# Design review of a minibinder against an MqsR family toxin

The target was an MqsR family toxin from Pseudomonadota, the toxin component of a type II toxin-antitoxin system.

Target sequence: MGFKEIKHEAIACLIKGAYDHEARTNIDTKNLFSVGEIDEEYVISLIQKTSGDQYSYSPHHQDRTINVHLCRPFKDGCYWYVKFYFIEPDIIFISVHQ

Starting minibinder, 83 residues: SREAERILGRFVQLLILFRALRREKRPDPKYADVLYRFRKRVLALKFAFRRARLEGDVREMRRVLEEMERVIREFIRELARLA

Co-folded model of the target and the binder:
Amino acid sequence: MGFKEIKHEAIACLIKGAYDHEARTNIDTKNLFSVGEIDEEYVISLIQKTSGDQYSYSPHHQDRTINVHLCRPFKDGCYWYVKFYFIEPDIIFISVHQ
Amino acid sequence: SREAERILGRFVQLLILFRALRREKRPDPKYADVLYRFRKRVLALKFAFRRARLEGDVREMRRVLEEMERVIREFIRELARLA
Repeated sequence: MGFKEIKHEAIACLIKGAYDHEARTNIDTKNLFSVGEIDEEYVISLIQKTSGDQYSYSPHHQDRTINVHLCRPFKDGCYWYVKFYFIEPDIIFISVHQ
Repeated sequence: SREAERILGRFVQLLILFRALRREKRPDPKYADVLYRFRKRVLALKFAFRRARLEGDVREMRRVLEEMERVIREFIRELARLA
């Protein structure tokens, strides 16, 4: 699946509410989406703004058959770090921060 | 297989229920620890279920589904205890 398809799938999951986050302590500054500092629409815009040269992927440490996707878009005066993977039917966010 | 498809359907139904319950309670900090602990357990089951599906291991898929059912029942009991 190419990056264009990855973006479309991530946005589709966000629109239909099929998303979750990796479990972290209640004090977690690495996922602003999970703690409610930004909402679904903002995360969609971050993913939409990511160009191909701001995108990479790597194997998940728990299951090397899963690709972890990293988007590093520029928005609102800073670069963002958006890291996620898919486990049907959800997108799972690892990191969403500046 | 037809059994594997049925097991998958039930596993997804439990995921949807878990997500709905968790999102309902998330704003109230008294549930924060229970939500954290059960999110971790459910995520581990999602990985195990995916692996069983990829291997075509219907017996393992069923075992993971049964564990998910137990975890969700336990989660609901914990939510009720804290209410």

One part of the target site ran from Gly17 to Thr25, offering backbone hydrogen-bonding groups and the acidic Asp20, with Ser34 and Val35 nearby. Another combined the loop residues His60, Gln62, Asp63, Thr65 and Ile66 with the strand residues Tyr85 and Ile87, mixing hydrophobic and polar surface. A further loop contributed Pro89 and the acidic Asp90. The binder faced this site with its first and second helices.

All structures and binding effects described here were predicted by computation, and none was measured in a laboratory. Each mutant was made from, and compared with, the best design so far, called the reference. The starting sequence was the first reference.

## 1. Arginine 23 to threonine

Swapping arginine 23 to threonine, in the binder's first helix, lowered computed binding. The arginine had hydrogen-bonded to the backbone of target Gly17 and Tyr19 and rested against Tyr19. Threonine was probably too short to do the same, although the mutant could not be placed reliably on the target.

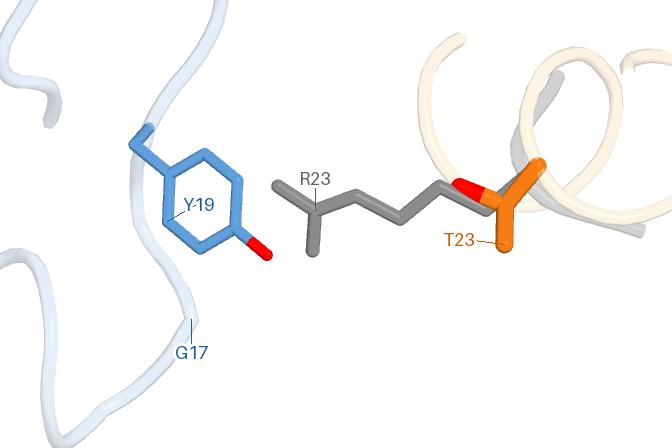
Arginine 23 to threonine beside target Gly17 and Tyr19, with the old side chain in gray, the new one in orange and target residues in blue. The close-ups each come from a single predicted structure, whose polar contacts are dashed; some don't hold up in repeat predictions, and the text doesn't count them.

## 2. Tyrosine 36 to alanine

The tyrosine 36 to alanine mutant, altered in the second helix, came out behind in the prediction. The ring had lain against target Ala23, Arg24 and Thr25. No dependable model of the new complex emerged, but a methyl group would be expected to cover much less of that loop.

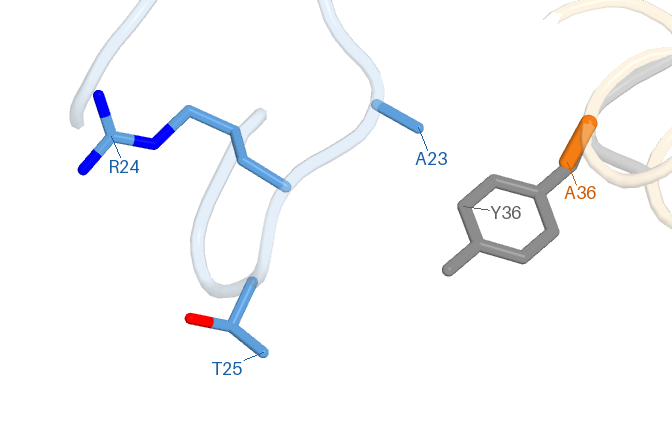
Tyrosine 36 to alanine, with target Ala23, Arg24 and Thr25.

## 3. Arginine 50 to glutamate

With the second-helix swap of arginine 50 to glutamate, computed binding went down. Arginine had formed a salt bridge with target Asp63, hydrogen-bonded to the backbone and side chain of Thr65, and leaned on Ile66. The mutant's placement was uncertain, but reversing the charge probably turned attraction to Asp63 into repulsion.

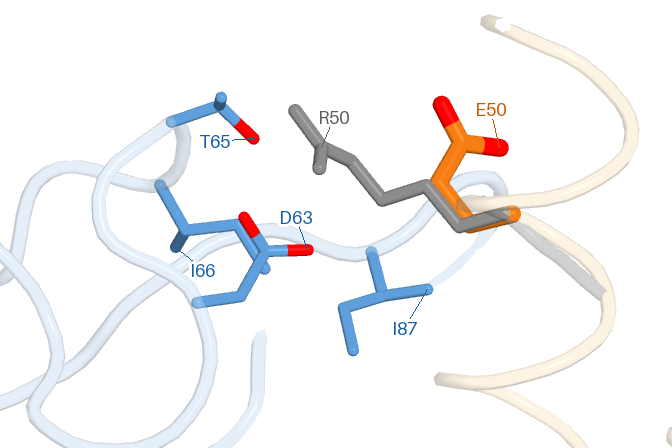
Arginine 50 to glutamate, with the mutant laid onto the earlier design's pose beside target Asp63, Thr65, Ile66 and Ile87.

## 4. Phenylalanine 47 to valine

Changing phenylalanine 47 to valine put the design behind in the prediction. From the second helix, the ring had nestled among target His60, Gln62, Asp63, Ile66, Tyr85 and Ile87. Valine kept the hydrophobic character but presumably lacked the reach to fill this pocket. Its own contacts could not be established.

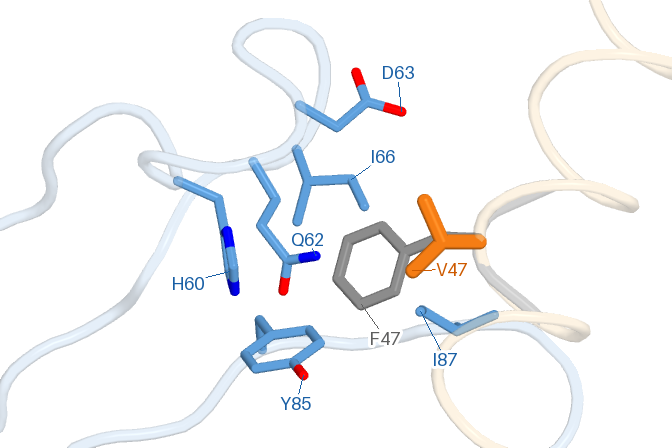
Phenylalanine 47 to valine, overlaid on the earlier design's pose among target His60, Gln62, Asp63, Ile66, Tyr85 and Ile87.

## 5. Arginine 51 to tyrosine

Arginine 51 to tyrosine, also in the second helix, reduced computed binding. The arginine had only grazed target Gln62 and Asp63, and the mutant had no well-defined bound position, so direct contacts did not explain the drop. Losing a positive charge near Asp63 may have contributed.

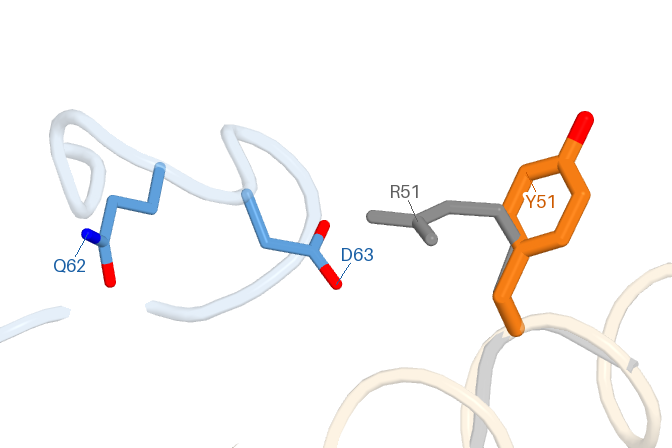
Arginine 51 to tyrosine, near target Gln62 and Asp63.

## 6. Arginine 22 to lysine

The first-helix swap of arginine 22 to lysine came out far ahead in the prediction, and this mutant became the reference. Both side chains formed a salt bridge with target Asp20, while elsewhere binder Arg50 lost its hydrogen bond to the backbone of target Thr65. These contacts did not account for so large a gain. Lysine's compact charged tip may have fitted beside Asp20 more easily than arginine's broad guanidinium group.

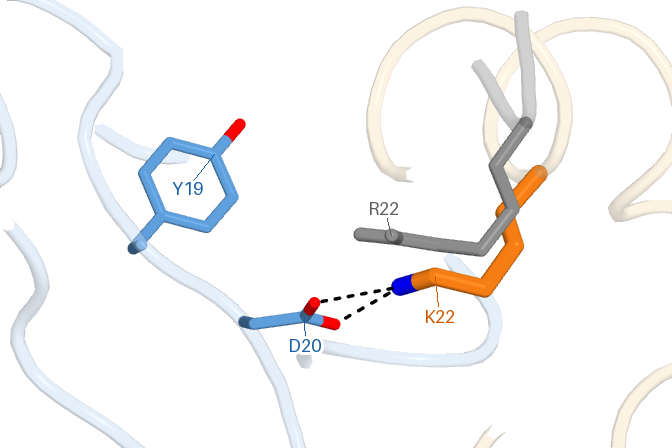
Arginine 22 to lysine, with target Tyr19 and Asp20.

## 7. Lysine 46 to isoleucine

After the swap of lysine 46 to isoleucine in the second helix, computed binding fell sharply. Lysine had lain against target Ile87 and formed a salt bridge with Asp90, a pairing suited to a hydrocarbon chain with a charged end. The mutant's binding geometry was unresolved, but isoleucine could have supplied only the hydrophobic part.

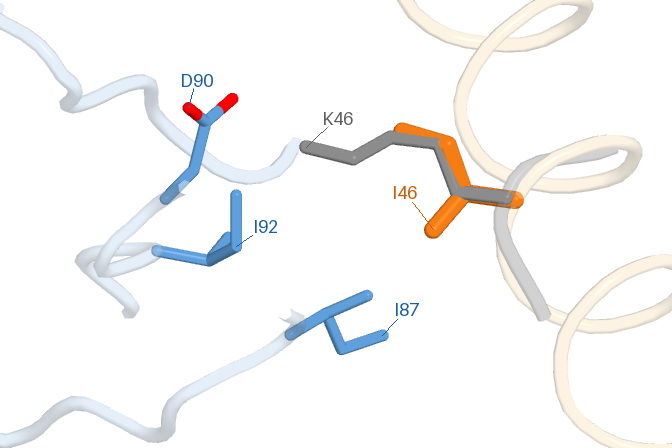
Lysine 46 to isoleucine, beside target Ile87, Asp90 and Ile92.

## 8. Phenylalanine 47 to asparagine

Phenylalanine 47 to asparagine left the design far behind in the prediction. The ring's broad contact with the pocket around target Ile66, Tyr85 and Ile87 gave way to a complex that could not be modelled with confidence. A short polar amide was probably a poor match for those hydrophobic side chains in both size and chemistry.

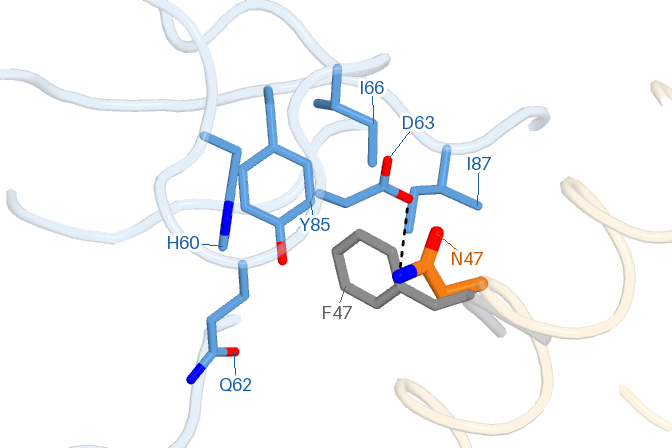
Phenylalanine 47 to asparagine, among target His60, Gln62, Asp63, Ile66, Tyr85 and Ile87.

## 9. Arginine 26 to tyrosine

Swapping arginine 26 to tyrosine, near the end of the first helix, sent computed binding down. Tyrosine kept a hydrogen bond to the backbone of target Ser34 but lost the close packing that arginine had made against that residue. A rigid ring may have followed this surface less well than a flexible chain.

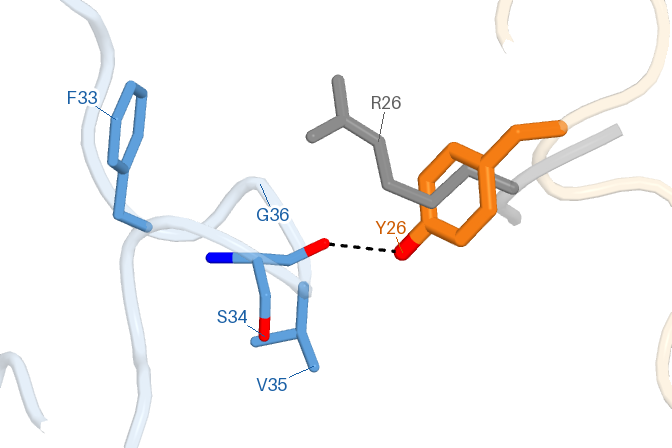
Arginine 26 to tyrosine, with target Phe33, Ser34, Val35 and Gly36.

## 10. Phenylalanine 47 to isoleucine

The phenylalanine 47 to isoleucine mutant showed a large drop in computed binding. No trustworthy arrangement replaced the ring's fit between the target's His60 to Ile66 loop and its Tyr85 strand. Together with the valine result, this suggested that hydrophobicity alone was insufficient, and that short side chains branching next to the backbone had the wrong shape.

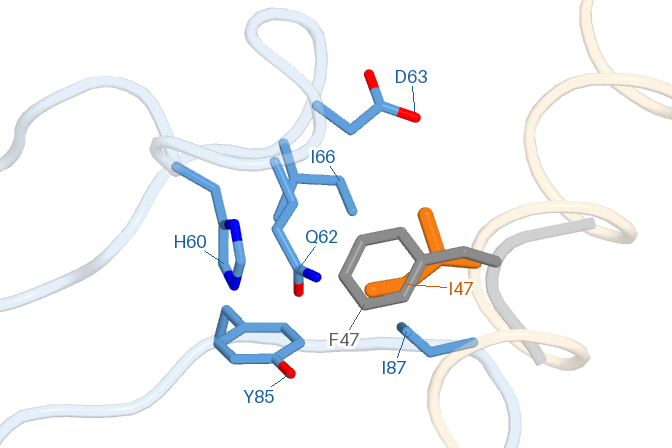
Phenylalanine 47 to isoleucine, with target His60, Gln62, Asp63, Ile66, Tyr85 and Ile87.

## 11. Tyrosine 36 to phenylalanine

Changing tyrosine 36 to phenylalanine left computed binding about level, and the reference kept tyrosine. The new ring covered target Ala23, Arg24 and Thr25 as the old one had, and binder Arg50 regained its hydrogen bond to the backbone of target Thr65. Set beside the alanine mutant, this implied that the ring mattered and the hydroxyl added little.

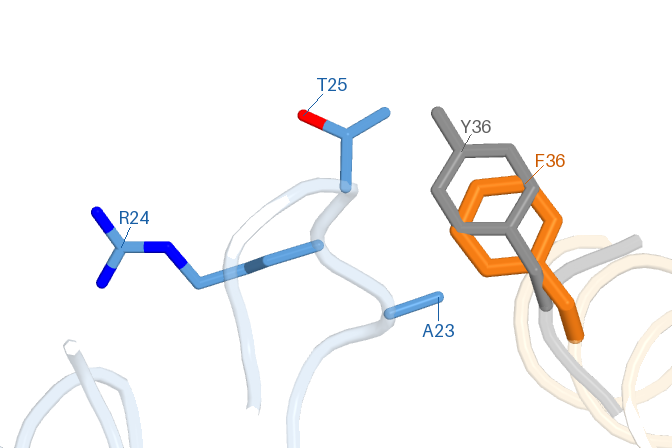
Tyrosine 36 to phenylalanine, beside target Ala23, Arg24 and Thr25.

## 12. Arginine 23 to phenylalanine

Arginine 23 to phenylalanine came out far behind in the prediction. The hydrogen bonds to the backbone of target Gly17 and Tyr19 disappeared, as did the packing against Tyr19, and the ring found no lasting contact of its own. The likely cause was that phenylalanine's side chain had no hydrogen-bond donor to offer backbone carbonyls.

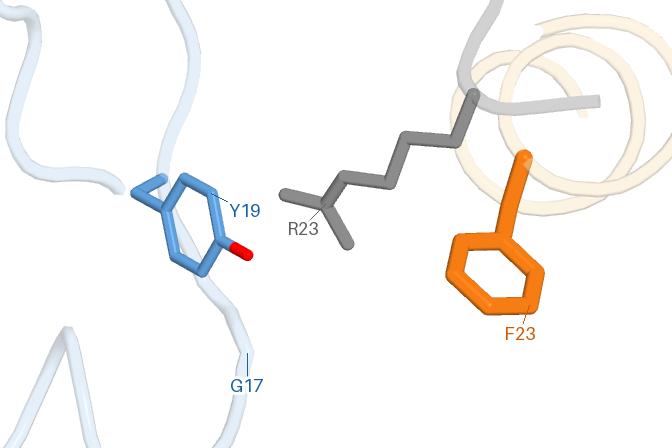
Arginine 23 to phenylalanine, near target Gly17 and Tyr19.

## 13. Arginine 50 to leucine

With arginine 50 changed to leucine, computed binding went down steeply. In the reference, arginine paired with target Asp63, hydrogen-bonded to Thr65 and lay along Ile66 and Ile87. Leucine might have suited the isoleucines, but it could not replace the polar interactions. As with glutamate, the mutant's position remained uncertain, and the loss suggested a need for a long, positively charged donor.

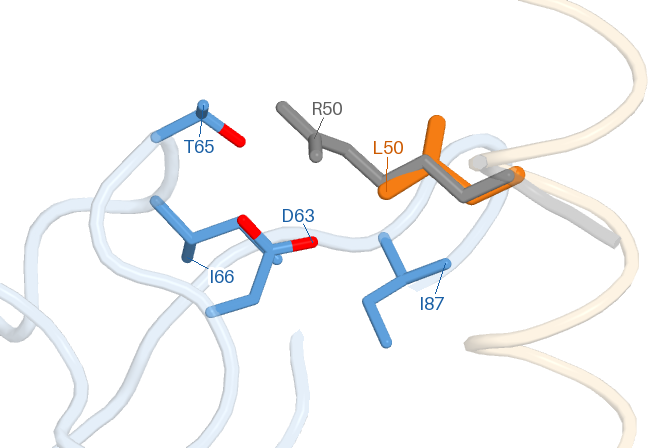
Arginine 50 to leucine, with target Asp63, Thr65, Ile66 and Ile87.

## 14. Arginine 19 to asparagine

The arginine 19 to asparagine mutant, altered in the first helix, fell behind in the prediction. A salt bridge with target Asp90 became a hydrogen bond from a neutral amide, probably a weaker partner for the carboxylate. Binder Arg39 also shifted its packing from target Ala23 to Asp20 and His21, so the effect may not have been wholly local.

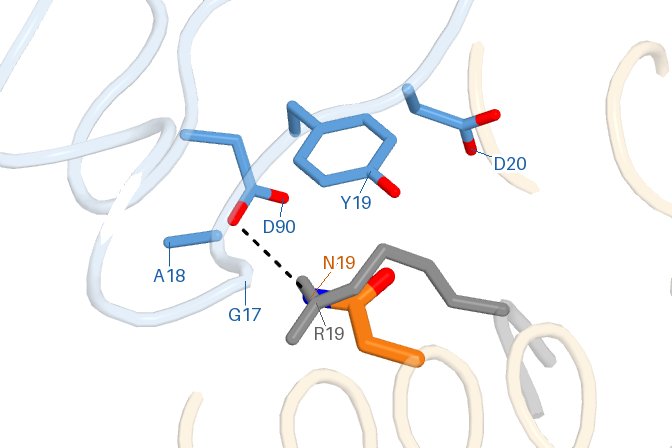
Arginine 19 to asparagine, with target Gly17, Ala18, Tyr19, Asp20 and Asp90.

## 15. Leucine 15 to valine

Swapping leucine 15 to valine in the first helix raised computed binding, giving a new reference that carried both Val15 and Lys22. Leucine had only brushed target Pro89 and Asp90, whereas valine settled against Pro89. Binder Arg19 also gained contact with target Ala18, and binder Arg50 recovered its hydrogen bond to the backbone of target Thr65. The smaller side chain may have let the helix sit more snugly against the proline ring.

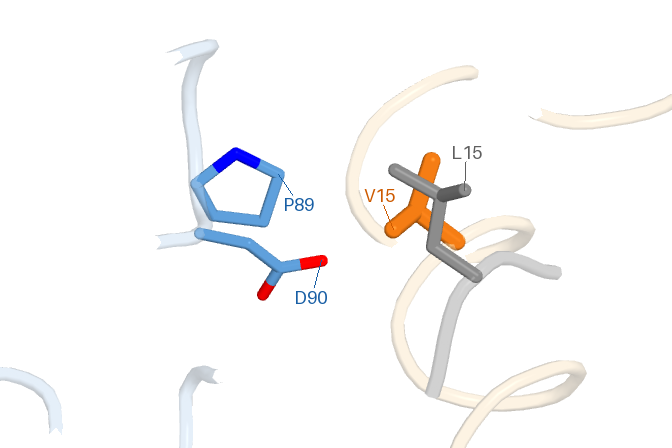
Leucine 15 to valine, beside target Pro89 and Asp90.

## 16. Arginine 23 to tyrosine

Arginine 23 to tyrosine came out behind the new reference in the prediction. Tyrosine held no consistent contact with the target, giving up arginine's backbone hydrogen bonds to Gly17 and Tyr19 and its packing against Tyr19. Although a hydroxyl can donate a hydrogen bond, the stiff ring apparently could not position it usefully.

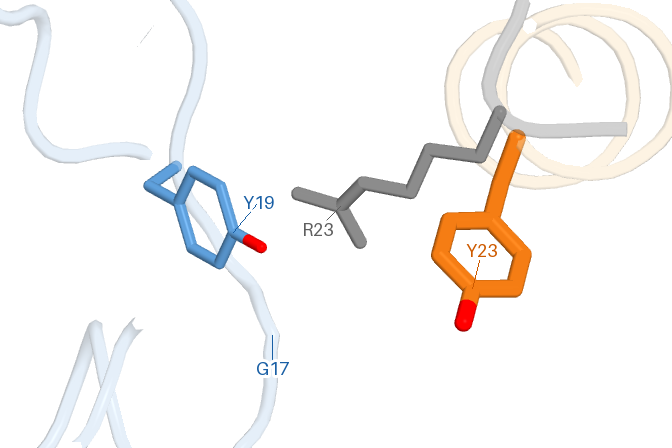
Arginine 23 to tyrosine, with target Gly17 and Tyr19.

## 17. Arginine 39 to serine

After the second-helix swap of arginine 39 to serine, computed binding went up, and Ser39 joined Val15 and Lys22 in the reference. Arginine had formed a salt bridge with target Asp20 and rested on Ala23, while serine only skimmed Ala23. The contacts therefore did not explain the gain. Because binder Lys22 already paired with Asp20, removing another bulky cation may have eased crowding or repulsion there.

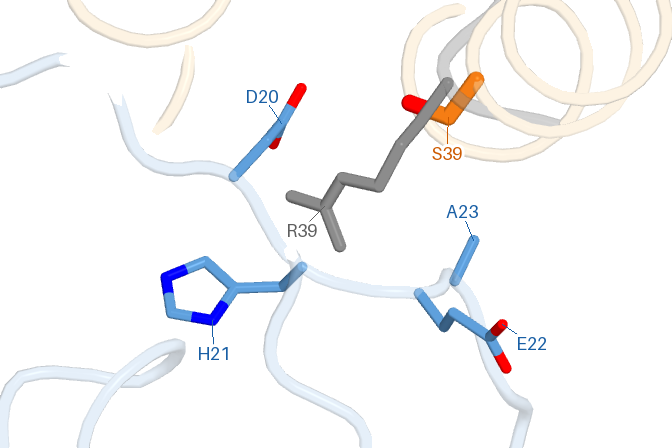
Arginine 39 to serine, near target Asp20, His21, Glu22 and Ala23.

## 18. Phenylalanine 47 to methionine

Phenylalanine 47 to methionine came out roughly even in the prediction and was not carried forward. Methionine retained the contacts with target His60, Gln62, Ile66, Tyr85 and Ile87 but not Asp63, which gained a salbridge-type pairing with binder Arg51. The long, unbranched, hydrophobic chain probably reached into the pocket as valine, isoleucine and asparagine could not, although the new charge pair may also have compensated.

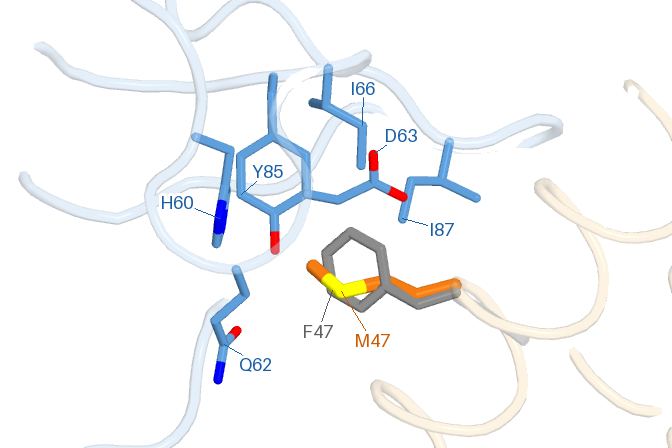
Phenylalanine 47 to methionine, among target His60, Gln62, Asp63, Ile66, Tyr85 and Ile87.

## The best design in the series

The top-ranked design combined leucine 15 to valine, arginine 22 to lysine and arginine 39 to serine. It came out far ahead of the starting sequence in the prediction, with a confidently modelled interface.

Final sequence: SREAERILGRFVQLVILFRALKREKRPDPKYADVLYRFSKRVLALKFAFRRARLEGDVREMRRVLEEMERVIREFIRELARLA

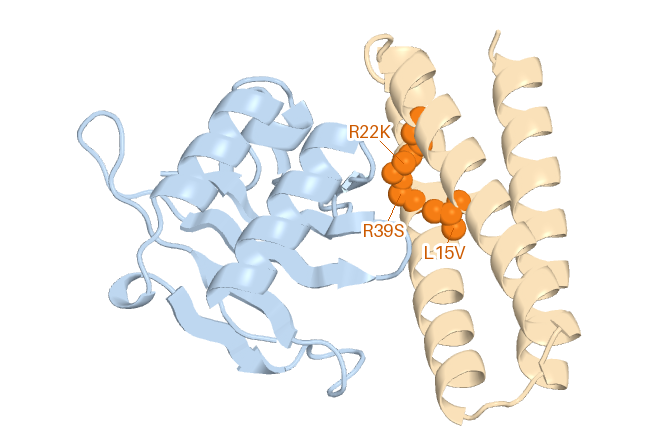
The whole final complex, with the target in pale blue, the binder in pale orange and the side chains that differ from the start as orange spheres.

## What the target wanted from a binder

On the binder's second helix, the predictions favored a long or aromatic hydrophobic side chain at position 47, with phenylalanine and methionine about equal in the pocket around target Ile66, Tyr85 and Ile87. Beside it they favored long cations that combined packing with charge pairing: Lys46 toward target Asp90, and Arg50 toward target Asp63 and Thr65. Binder position 36 called for an aromatic ring over target Ala23 to Thr25, with the hydroxyl optional.

On the first helix, they favored Arg23 for the backbone of target Gly17 and Tyr19, Arg19 for target Asp90, lysine over arginine at position 22 for target Asp20, and a compact valine at position 15 against target Pro89. Binder Val12, Lys40 and Leu43 touched target Pro89, Ala23 and Glu22, respectively, in the final model but were never varied.

The predictions argued against short polar or beta-branched residues at binder position 47, against removing the ring at 36, and against every tested replacement of the positive residues at 19, 23, 26, 46, 50 and 51. Positive charge was not favored everywhere, however: with Lys22 already serving target Asp20, a small serine at binder position 39 gave better computed binding than an arginine paired with the same acid.